Mutations in a minibinder against the flagellar protein FliJ

The binder covers a long, helical surface of the flagellar protein FliJ from Eubacteriales, where leucine and isoleucine side chains lie among polar and charged ones. It is a 68-residue minibinder that meets this target with two helices and their connecting loop.

Target sequence: MKLFKFSMQKILDYKEDIQKNESKILKEMKAHHKELTDELDYLIAKYNSYKKRHAQRCIEGIMANQVVVDKSYILSLQNDINIKLNEIRRSEMNIEAQIRKLTKIKTEKASIERLKEKEFTEYEFQEQKENEIFINEFVSNTSQKSS

Starting binder sequence: GEEEALEAQFEETMEIAEFIRDSLENNPGLSPRHRQQLRQILEDLSDDALEILALIEEARRQNRSSSG

Here is the predicted structure of the unmutated complex.
């Protein structure tokens, strides 16, 4: 009786290892994306707070030079939001690329796994044939001796 | 001067608005809540741009009077 040995097991093991590593990287990318969106929430809340404070100062009476200063600061907050949106966009592009990479690895691994199933089925068939030959020889030898 | 500073603020306001508009159109990963917040900011930028234009026009009128 021979042990089953898959001809491409080293390649299959390599694909499994790569898949695990790339899946870990994807998980880290998604965590980073979450961090960026939380930072966006903070920046928007900060922007909204300053817009409310500016509106209140305008109601109470505000000097013209203070209007310019307030608008300059609010503009800087809007720019910070813009920078964060760009970071989020880049993060999403990186995640999409990583998903495509993982999909390719999974497809390649699945093809090799199907080949392993075919080789195992052939191995089982050959083992059954060998058992049938052994039994037939045993029966034949037993019949000869009893004569 | 003041006119040049206001013109710079107007240009920056329009650049930020364009980038936010692009993000709304071309970033499918934004949540519906973030999309609504960004639409509000875009409306605020439009109002800011109009206000800055009014300040620029006032500065131009004053310069024309001074140049006479």
């Amino acid at each position: 009786m021979k042990l089953f040995k898959f001809s491409m097991q080293k390649i299959l093991d390599y694909k499994e290892d790569i898949q695990k590593n790339e899946s870990k990287i994807l998980k880290e990318m998604k965590a980073h994306h979450k961090e960026l969106t939380d930072e966006l929430d903070y920046l928007i809340a900060k922007y909204n707070s300053y817009k409310k404070r500016h509106a209140q100062r305008c109601i109470e009476g505000i000097m013209a030079n203070q209007v310019v200063v307030d608008k300059s600061y609010i503009l800087s907050l809007q720019n910070d939001i813009n920078i964060k949106l760009n970071e989020i966009r880049r993060s999403e592009m990186n995640i999409e690329a990583q998903i495509r990479k993982l999909t390719k690895i999974k497809t390649e691994k699945a093809s090799i796994e199907r080949l392993k199933e075919k080789e195992f089925t052939e191995y089982e068939f050959q083992e059954q044939k060998e058992n049938e030959i052994f039994i037939n020889e045993f029966v034949s030898n037993t019949s000869q001796k009893s004569s | 001067g003041e006119e040049e500073a206001l013109e710079a603020q107007f240009e920056e306001t329009m650049e930020i608005a364009e980038f936010i508009r692009d993000s709304l159109e071309n970033n499918p990963g934004l949540s519906p809540r973030h999309r609504q917040q960004l639409r509000q900011i875009l409306e605020d930028l439009s109002d800011d741009a109009l206000e800055i234009l009014a300040l620029i026009e006032e500065a131009r009128r004053q310069n024309r009077s001074s140049s006479g």

All structures and binding changes here are a model's predictions, not measurements. Each design mutates the parent sequence, meaning the best binder so far, and its mutations carry forward only if it improves on that parent. Target residues are labelled FliJ; all others are the binder's.

The first design has leucine in place of Gln9 and isoleucine in place of Ser23, and its predicted affinity comes out far behind the parent's. In the parent's first helix, Gln9 rests against FliJ Leu75 and Ser23 grazes FliJ Leu85. The variant cannot be placed reliably on the target, so its contacts offer no explanation.

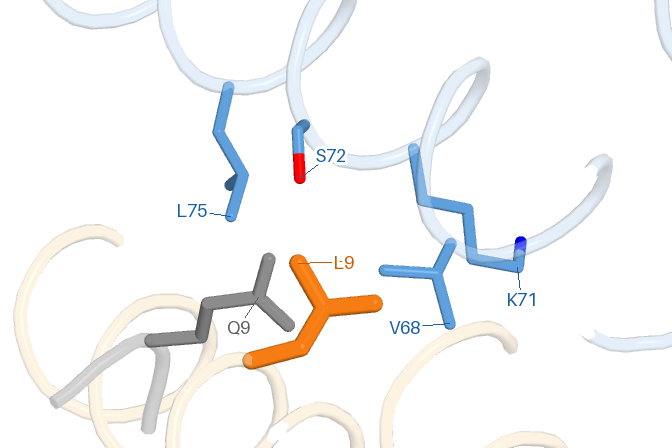
Leucine in place of Gln9 near FliJ Lys71 and Leu75, with the old side chain gray, the new one orange and target residues blue. Throughout, dashed lines are the polar contacts of just the one model drawn; the description keeps to bonds found in a majority of the models.

With glutamine in place of Phe19, glutamate in place of Asp22 and methionine in place of Leu55, the binder is predicted to gain affinity. Phe19 lies across FliJ Asn82, Leu85 and Asn86, whereas Gln19 hydrogen-bonds to FliJ Asn82, pairing amide with amide. Met55 adds a nonpolar contact from the second helix to FliJ Val67, and Glu22 finds no lasting partner. Either new contact may contribute, and this design becomes the parent sequence.

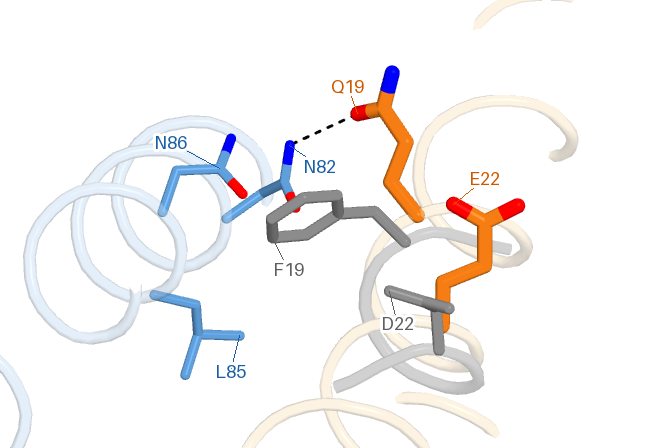
Glutamine in place of Phe19 and glutamate in place of Asp22, with FliJ Asn82, Leu85 and Asn86.

Serine in place of Asn27 and leucine in place of Asp48 leave the modelled grip no tighter or looser. Leu48 trades salt bridges with FliJ Lys51 and Lys71 for packing against FliJ Lys71 and Leu75, while Ser27, in the loop, hydrogen-bonds to FliJ Glu92. The gains and losses may cancel.

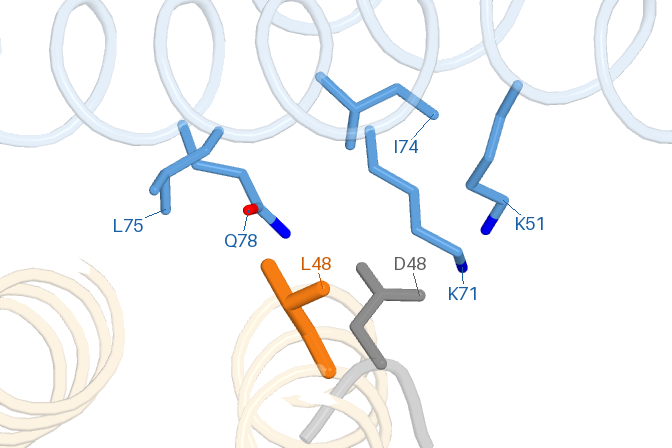
Leucine in place of Asp48, with FliJ Lys51, Lys71 and Leu75.

With valine in place of Thr13, isoleucine in place of Leu30 and tryptophan in place of Leu45, the predicted binding advantage goes heavily to the parent. Trp45 keeps the contact with FliJ Gln78 and hydrogen-bonds to FliJ Tyr47, and Val13 stays marginal. However, packing fades between position 30 and FliJ Leu85, and between Gln19 and FliJ Asn82. The bulky indole may shift the binder, although its effect is not isolated.

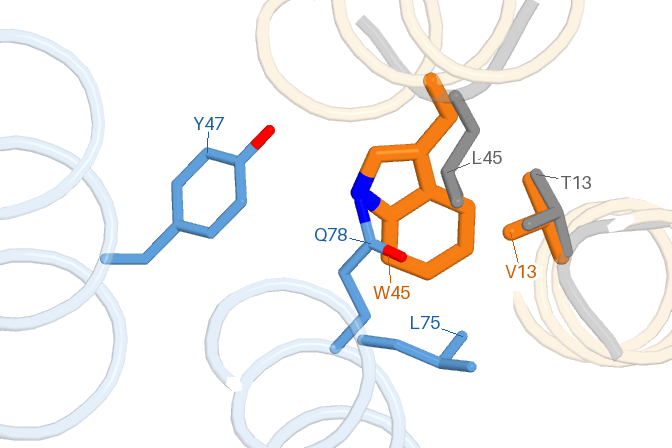
Tryptophan in place of Leu45 and valine in place of Thr13, with FliJ Tyr47, Leu75 and Gln78.

For leucine in place of Ile16, lysine in place of Arg33 and leucine in place of Met55, computed affinity comes out even with the parent's. Position 16 exchanges FliJ Leu75 for FliJ Asn82, Lys33 drops the salt bridge to FliJ Asp41, and Leu55 only brushes FliJ Val67. None of the lost contacts appears essential here.

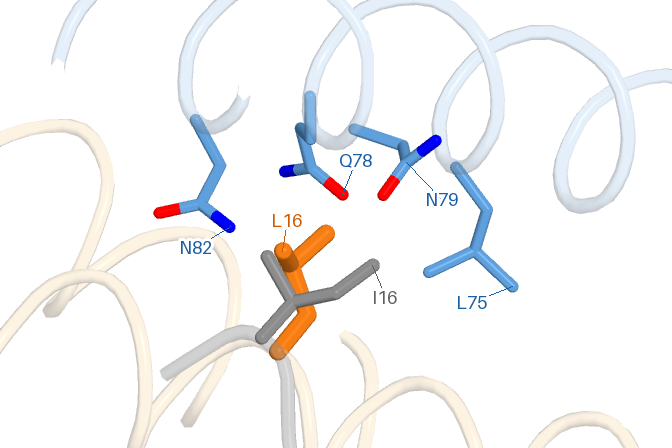
Leucine in place of Ile16, with FliJ Leu75, Gln78, Asn79 and Asn82.

A design with arginine in place of Gly29 and isoleucine in place of Glu51 is expected to lose affinity. Arg29 reaches from the loop to form a salt bridge with FliJ Glu96, but Ile51 gives up both the salt bridge and the packing with FliJ Lys71. That loss, or reduced loop flexibility without glycine, may outweigh the gain.

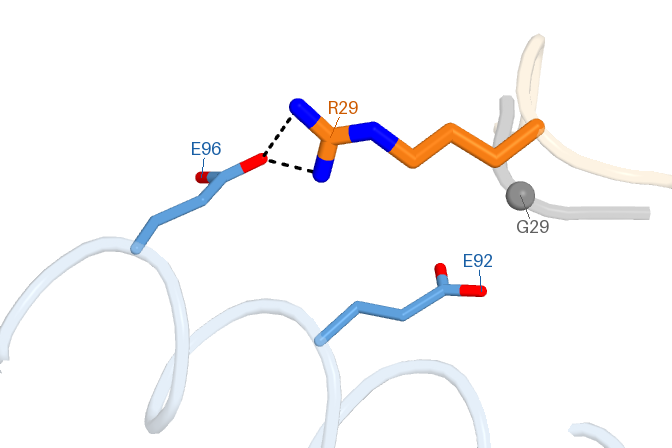
Arginine in place of Gly29, with FliJ Glu92 and Glu96.

With alanine in place of both Glu12 and Ile16, the predicted grip is about as tight as before. Both original side chains sit against FliJ Leu75, which the alanines scarcely reach, and Asn27 gains a hydrogen bond to the backbone of FliJ Leu85. This stretch of the first helix seems to need little bulk.

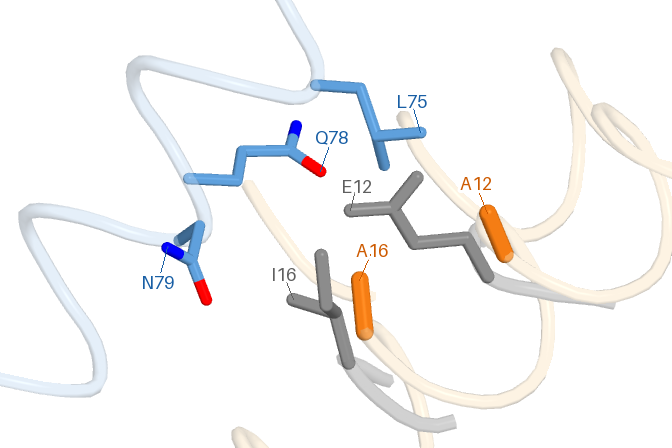
Alanine in place of Glu12 and Ile16, with FliJ Leu75, Gln78 and Asn79.

Phenylalanine in place of Gln19 and methionine in place of Ile20 produce a tie in predicted binding. The ring contacts FliJ Asn82 and Asn86 but cannot make glutamine's hydrogen bond. Met20 may compensate, settling against FliJ Gln78, Ile81 and Asn82, whereas isoleucine only skims the target.

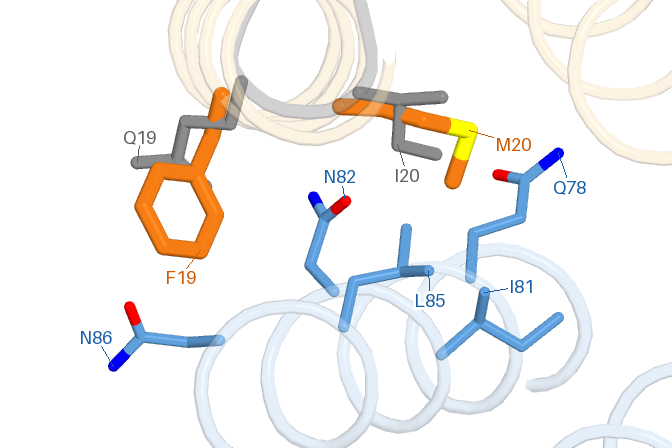
Methionine in place of Ile20 and phenylalanine in place of Gln19, with FliJ Gln78, Ile81, Asn82 and Asn86.

With alanine in place of Asn26 and glutamate in place of Leu38, predicted affinity falls behind the parent's. Ala26 loses a faint contact with FliJ Arg89, while Glu38 forms a salt bridge to it. Glu38 also sets a charge against nonpolar FliJ Leu85, probably a poorer match than leucine, and Ile16, Gln19 and Ser23 each lose packing.

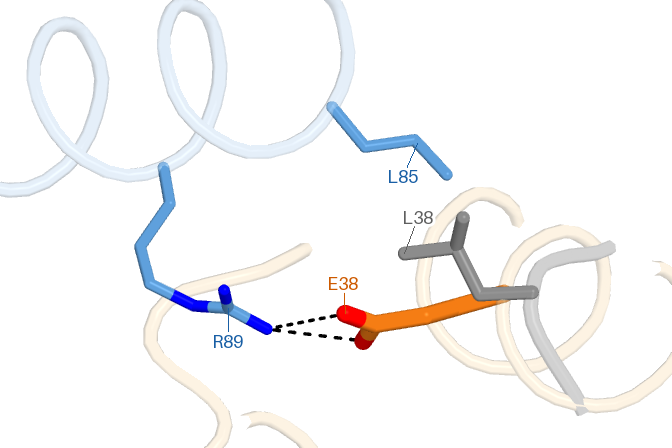
Glutamate in place of Leu38, with FliJ Leu85 and Arg89 and the old binder overlaid on the new pose.

Leucine in place of Ser23 and glutamate in place of Asp48 are together predicted to cost a great deal of affinity. In the parent, Ser23 lies against FliJ Leu85 and Asp48 bridges FliJ Lys51 and Lys71. Longer side chains might fit poorly, but no dependable bound structure emerges to show why.

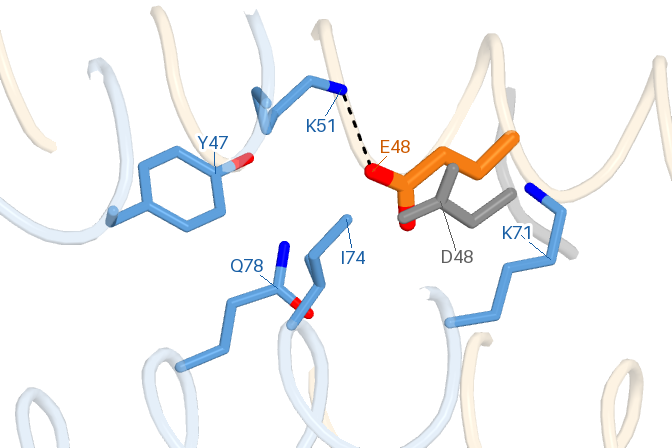
Glutamate in place of Asp48, with FliJ Lys51 and Lys71.

Arginine in place of Glu18 and glutamate in place of Asp44 neither tighten nor loosen the computed grip. Position 18 stays clear of the target. Glu44 preserves the hydrogen bond to FliJ Tyr47 and the contact with FliJ Lys51, suggesting that either acid serves.

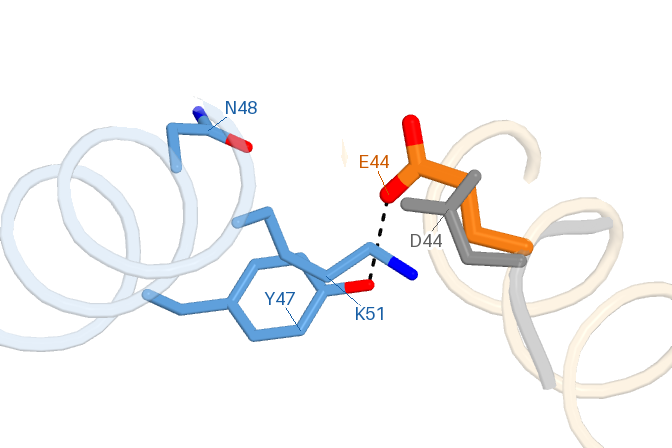
Glutamate in place of Asp44, with FliJ Tyr47, Asn48 and Lys51.

Against valine in place of Ile20, glycine in place of Ser23 and proline in place of Glu51, the parent holds a large predicted binding advantage. Its Ser23 meets FliJ Leu85 and its Glu51 pairs with FliJ Lys71, whereas the variant's placement is uncertain. Glycine and proline both tend to destabilize helices, a plausible cause.

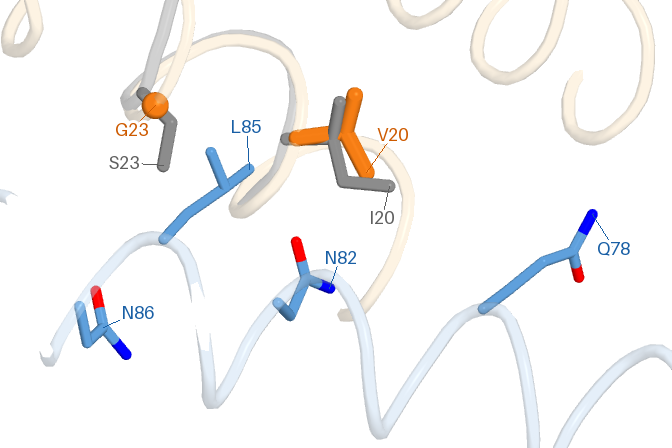
Glycine in place of Ser23 and valine in place of Ile20, with FliJ Gln78, Asn82 and Leu85.

With valine in place of Ile16 and threonine in place of Leu45, predicted affinity comes out ahead. Val16 retains contact with FliJ Leu75 and Gln78. Thr45 hydrogen-bonds to FliJ Gln78, which leucine merely leans on, so a small polar group may suit this amide better. Ile41 also gains FliJ Ile44, and Ile52 gains FliJ Lys71. Both mutations enter the parent sequence.

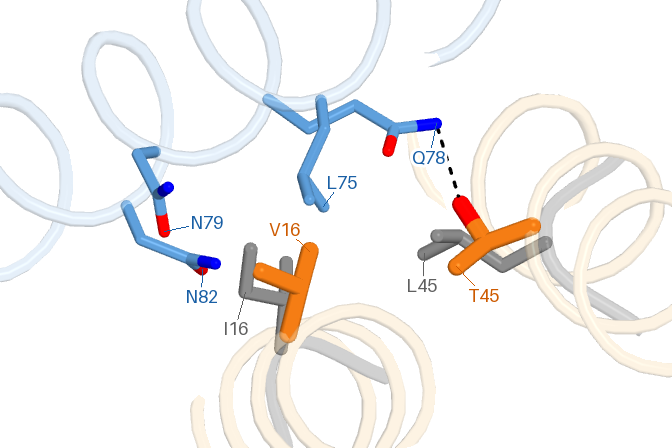
Valine in place of Ile16 and threonine in place of Leu45, with FliJ Leu75 and Gln78.

Asparagine in place of Glu12 and glutamate in place of Gly29 are expected to lower affinity. The shorter Asn12 loses a hydrogen bond to FliJ Asn79 and most of the contact with FliJ Leu75. Glu29 brings its negative charge close to FliJ Glu92, which probably repels it.

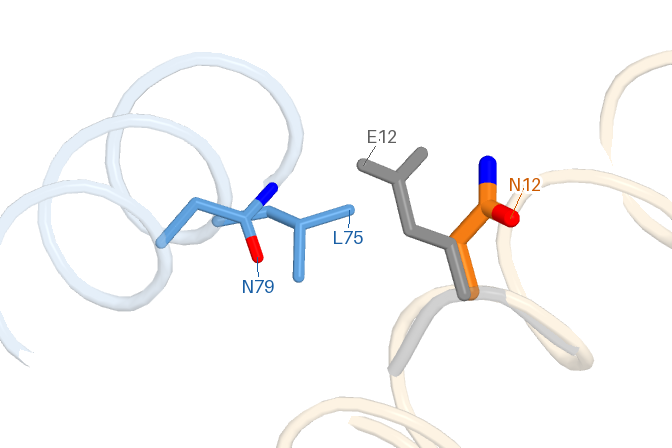
Asparagine in place of Glu12, with FliJ Leu75 and Asn79.

With glutamine in place of Asn27, asparagine in place of Gln37 and arginine in place of Glu51, the modelled grip is looser. Gln27 adds a hydrogen bond to the backbone of FliJ Leu85, and Asn37 still meets FliJ Ile44. Arg51, however, replaces the salt bridge to FliJ Lys71 with a like charge. Repulsion may explain why nearby Ile52 and Met55 lose their contacts.

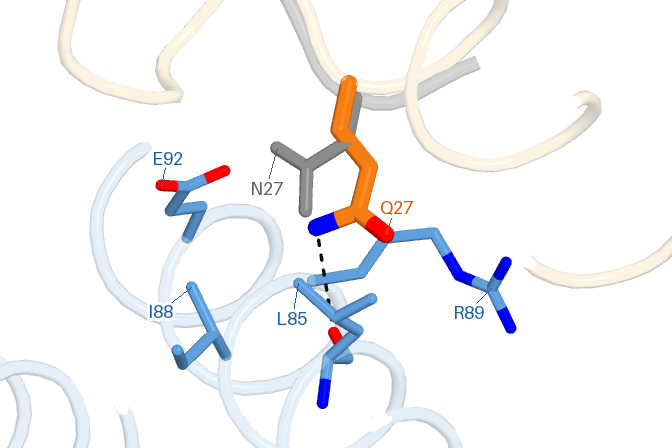
Glutamine in place of Asn27, with FliJ Leu85 and Arg89.

Leucine in place of Gln19 and glutamine in place of Ile41 give the parent a wide advantage in predicted binding. Leu19 cannot hydrogen-bond to FliJ Asn82, and polar Gln41 keeps FliJ Tyr47 but loses FliJ Ile44. Packing elsewhere on FliJ Leu75 and Leu85 also recedes. Because an earlier design tolerates losing Gln19, position 41 is the likelier cause.

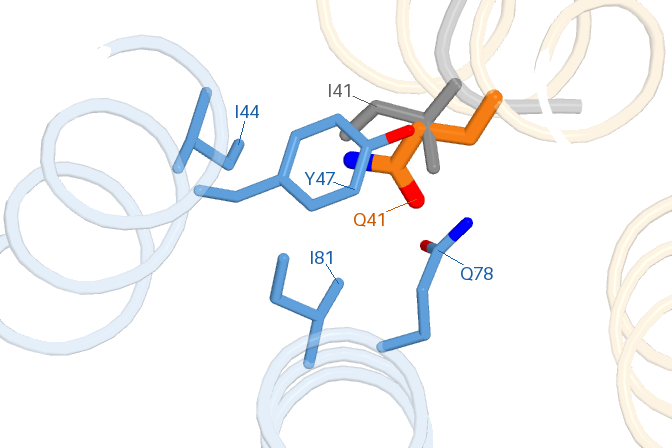
Glutamine in place of Ile41, with FliJ Ile44 and Tyr47.

For isoleucine in place of Leu6, glutamine in place of Glu22 and asparagine in place of Ser23, computed affinity is level with the parent's. Ile6 closes on FliJ Val68, Asn23 keeps FliJ Leu85 while hydrogen-bonding to FliJ Asn82, and Gln22 remains unengaged. Why the added contacts bring no benefit is unclear.

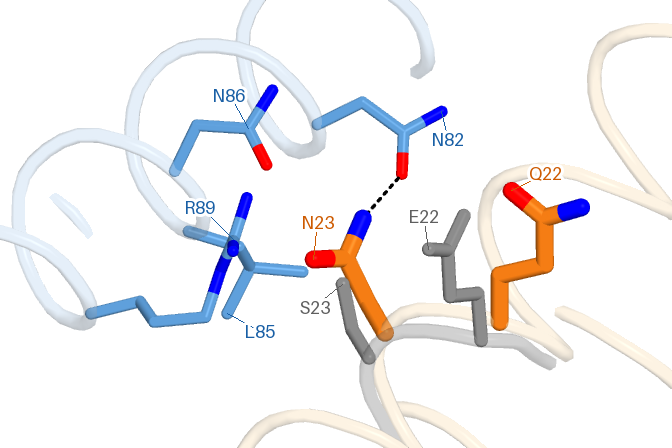
Asparagine in place of Ser23 and glutamine in place of Glu22, with FliJ Asn82, Leu85 and Arg89.

A design with leucine in place of Gln9 and tryptophan in place of Asn27 is predicted to gain affinity. Asn27 rests only on FliJ Arg89, whereas the broad indole covers FliJ Leu85, Ile88, Arg89 and Glu92 and hydrogen-bonds to that glutamate. Leu9 firms up a glancing contact with FliJ Lys71, and Glu22 forms a salt bridge with FliJ Arg89. These gains apparently outweigh lost packing by Ser23, Leu30 and Ile52, and both mutations are kept. The tolerance of Leu9 here points to Ile23 as the first design's likelier liability.

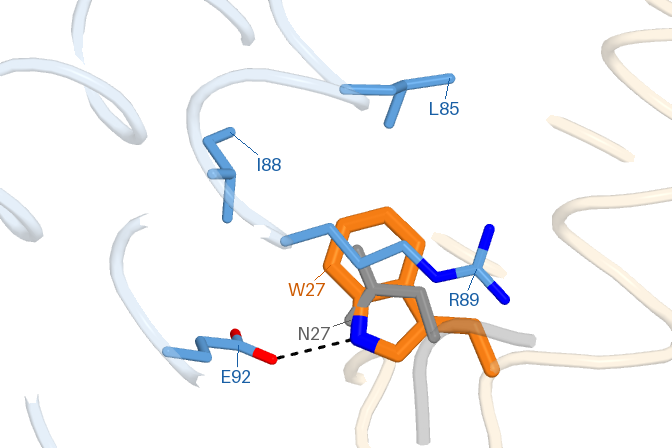
Tryptophan in place of Asn27, with FliJ Leu85, Ile88, Arg89 and Glu92.

This last design is the best overall, carrying the new residues Leu9, Val16, Gln19, Glu22, Trp27, Thr45 and Met55. Its interface is modelled with confidence, and its predicted binding far exceeds the starting binder's.

Final binder sequence: GEEEALEALFEETMEVAEQIRESLENWPGLSPRHRQQLRQILEDTSDDALEILAMIEEARRQNRSSSG

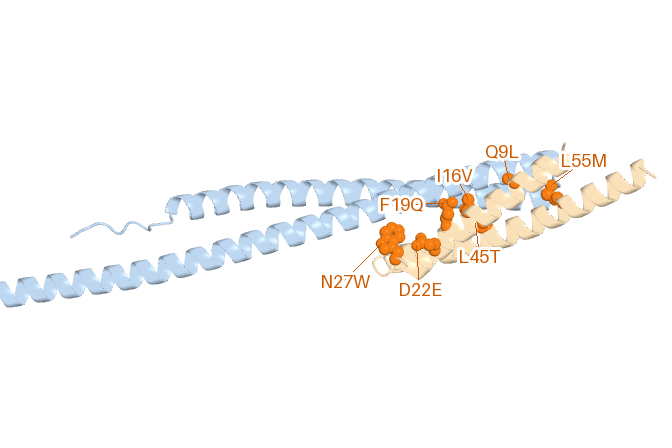
The final complex, with the target pale blue, the binder pale orange and side chains that differ from the start as orange spheres.

The predictions favor a binder that matches both the nonpolar and polar parts of this surface, although no mutation is tested alone. Nonpolar side chains suit position 41 against FliJ Ile44 and Tyr47, position 38 against FliJ Leu85, and positions 9, 16 and 55, with a large aromatic at loop position 27. Hydrogen-bonding groups suit position 19 opposite FliJ Asn82 and position 45 opposite FliJ Gln78. Acids at positions 44, 48 and 51 complement FliJ Tyr47, Lys51 and Lys71, and every design that replaces Glu51 fares worse. The predictions disfavor designs with a charge at position 29 or 38, a polar group at 41, tryptophan at 45, branched nonpolar side chains instead of a small polar one at 23, or glycine and proline introduced into the helices.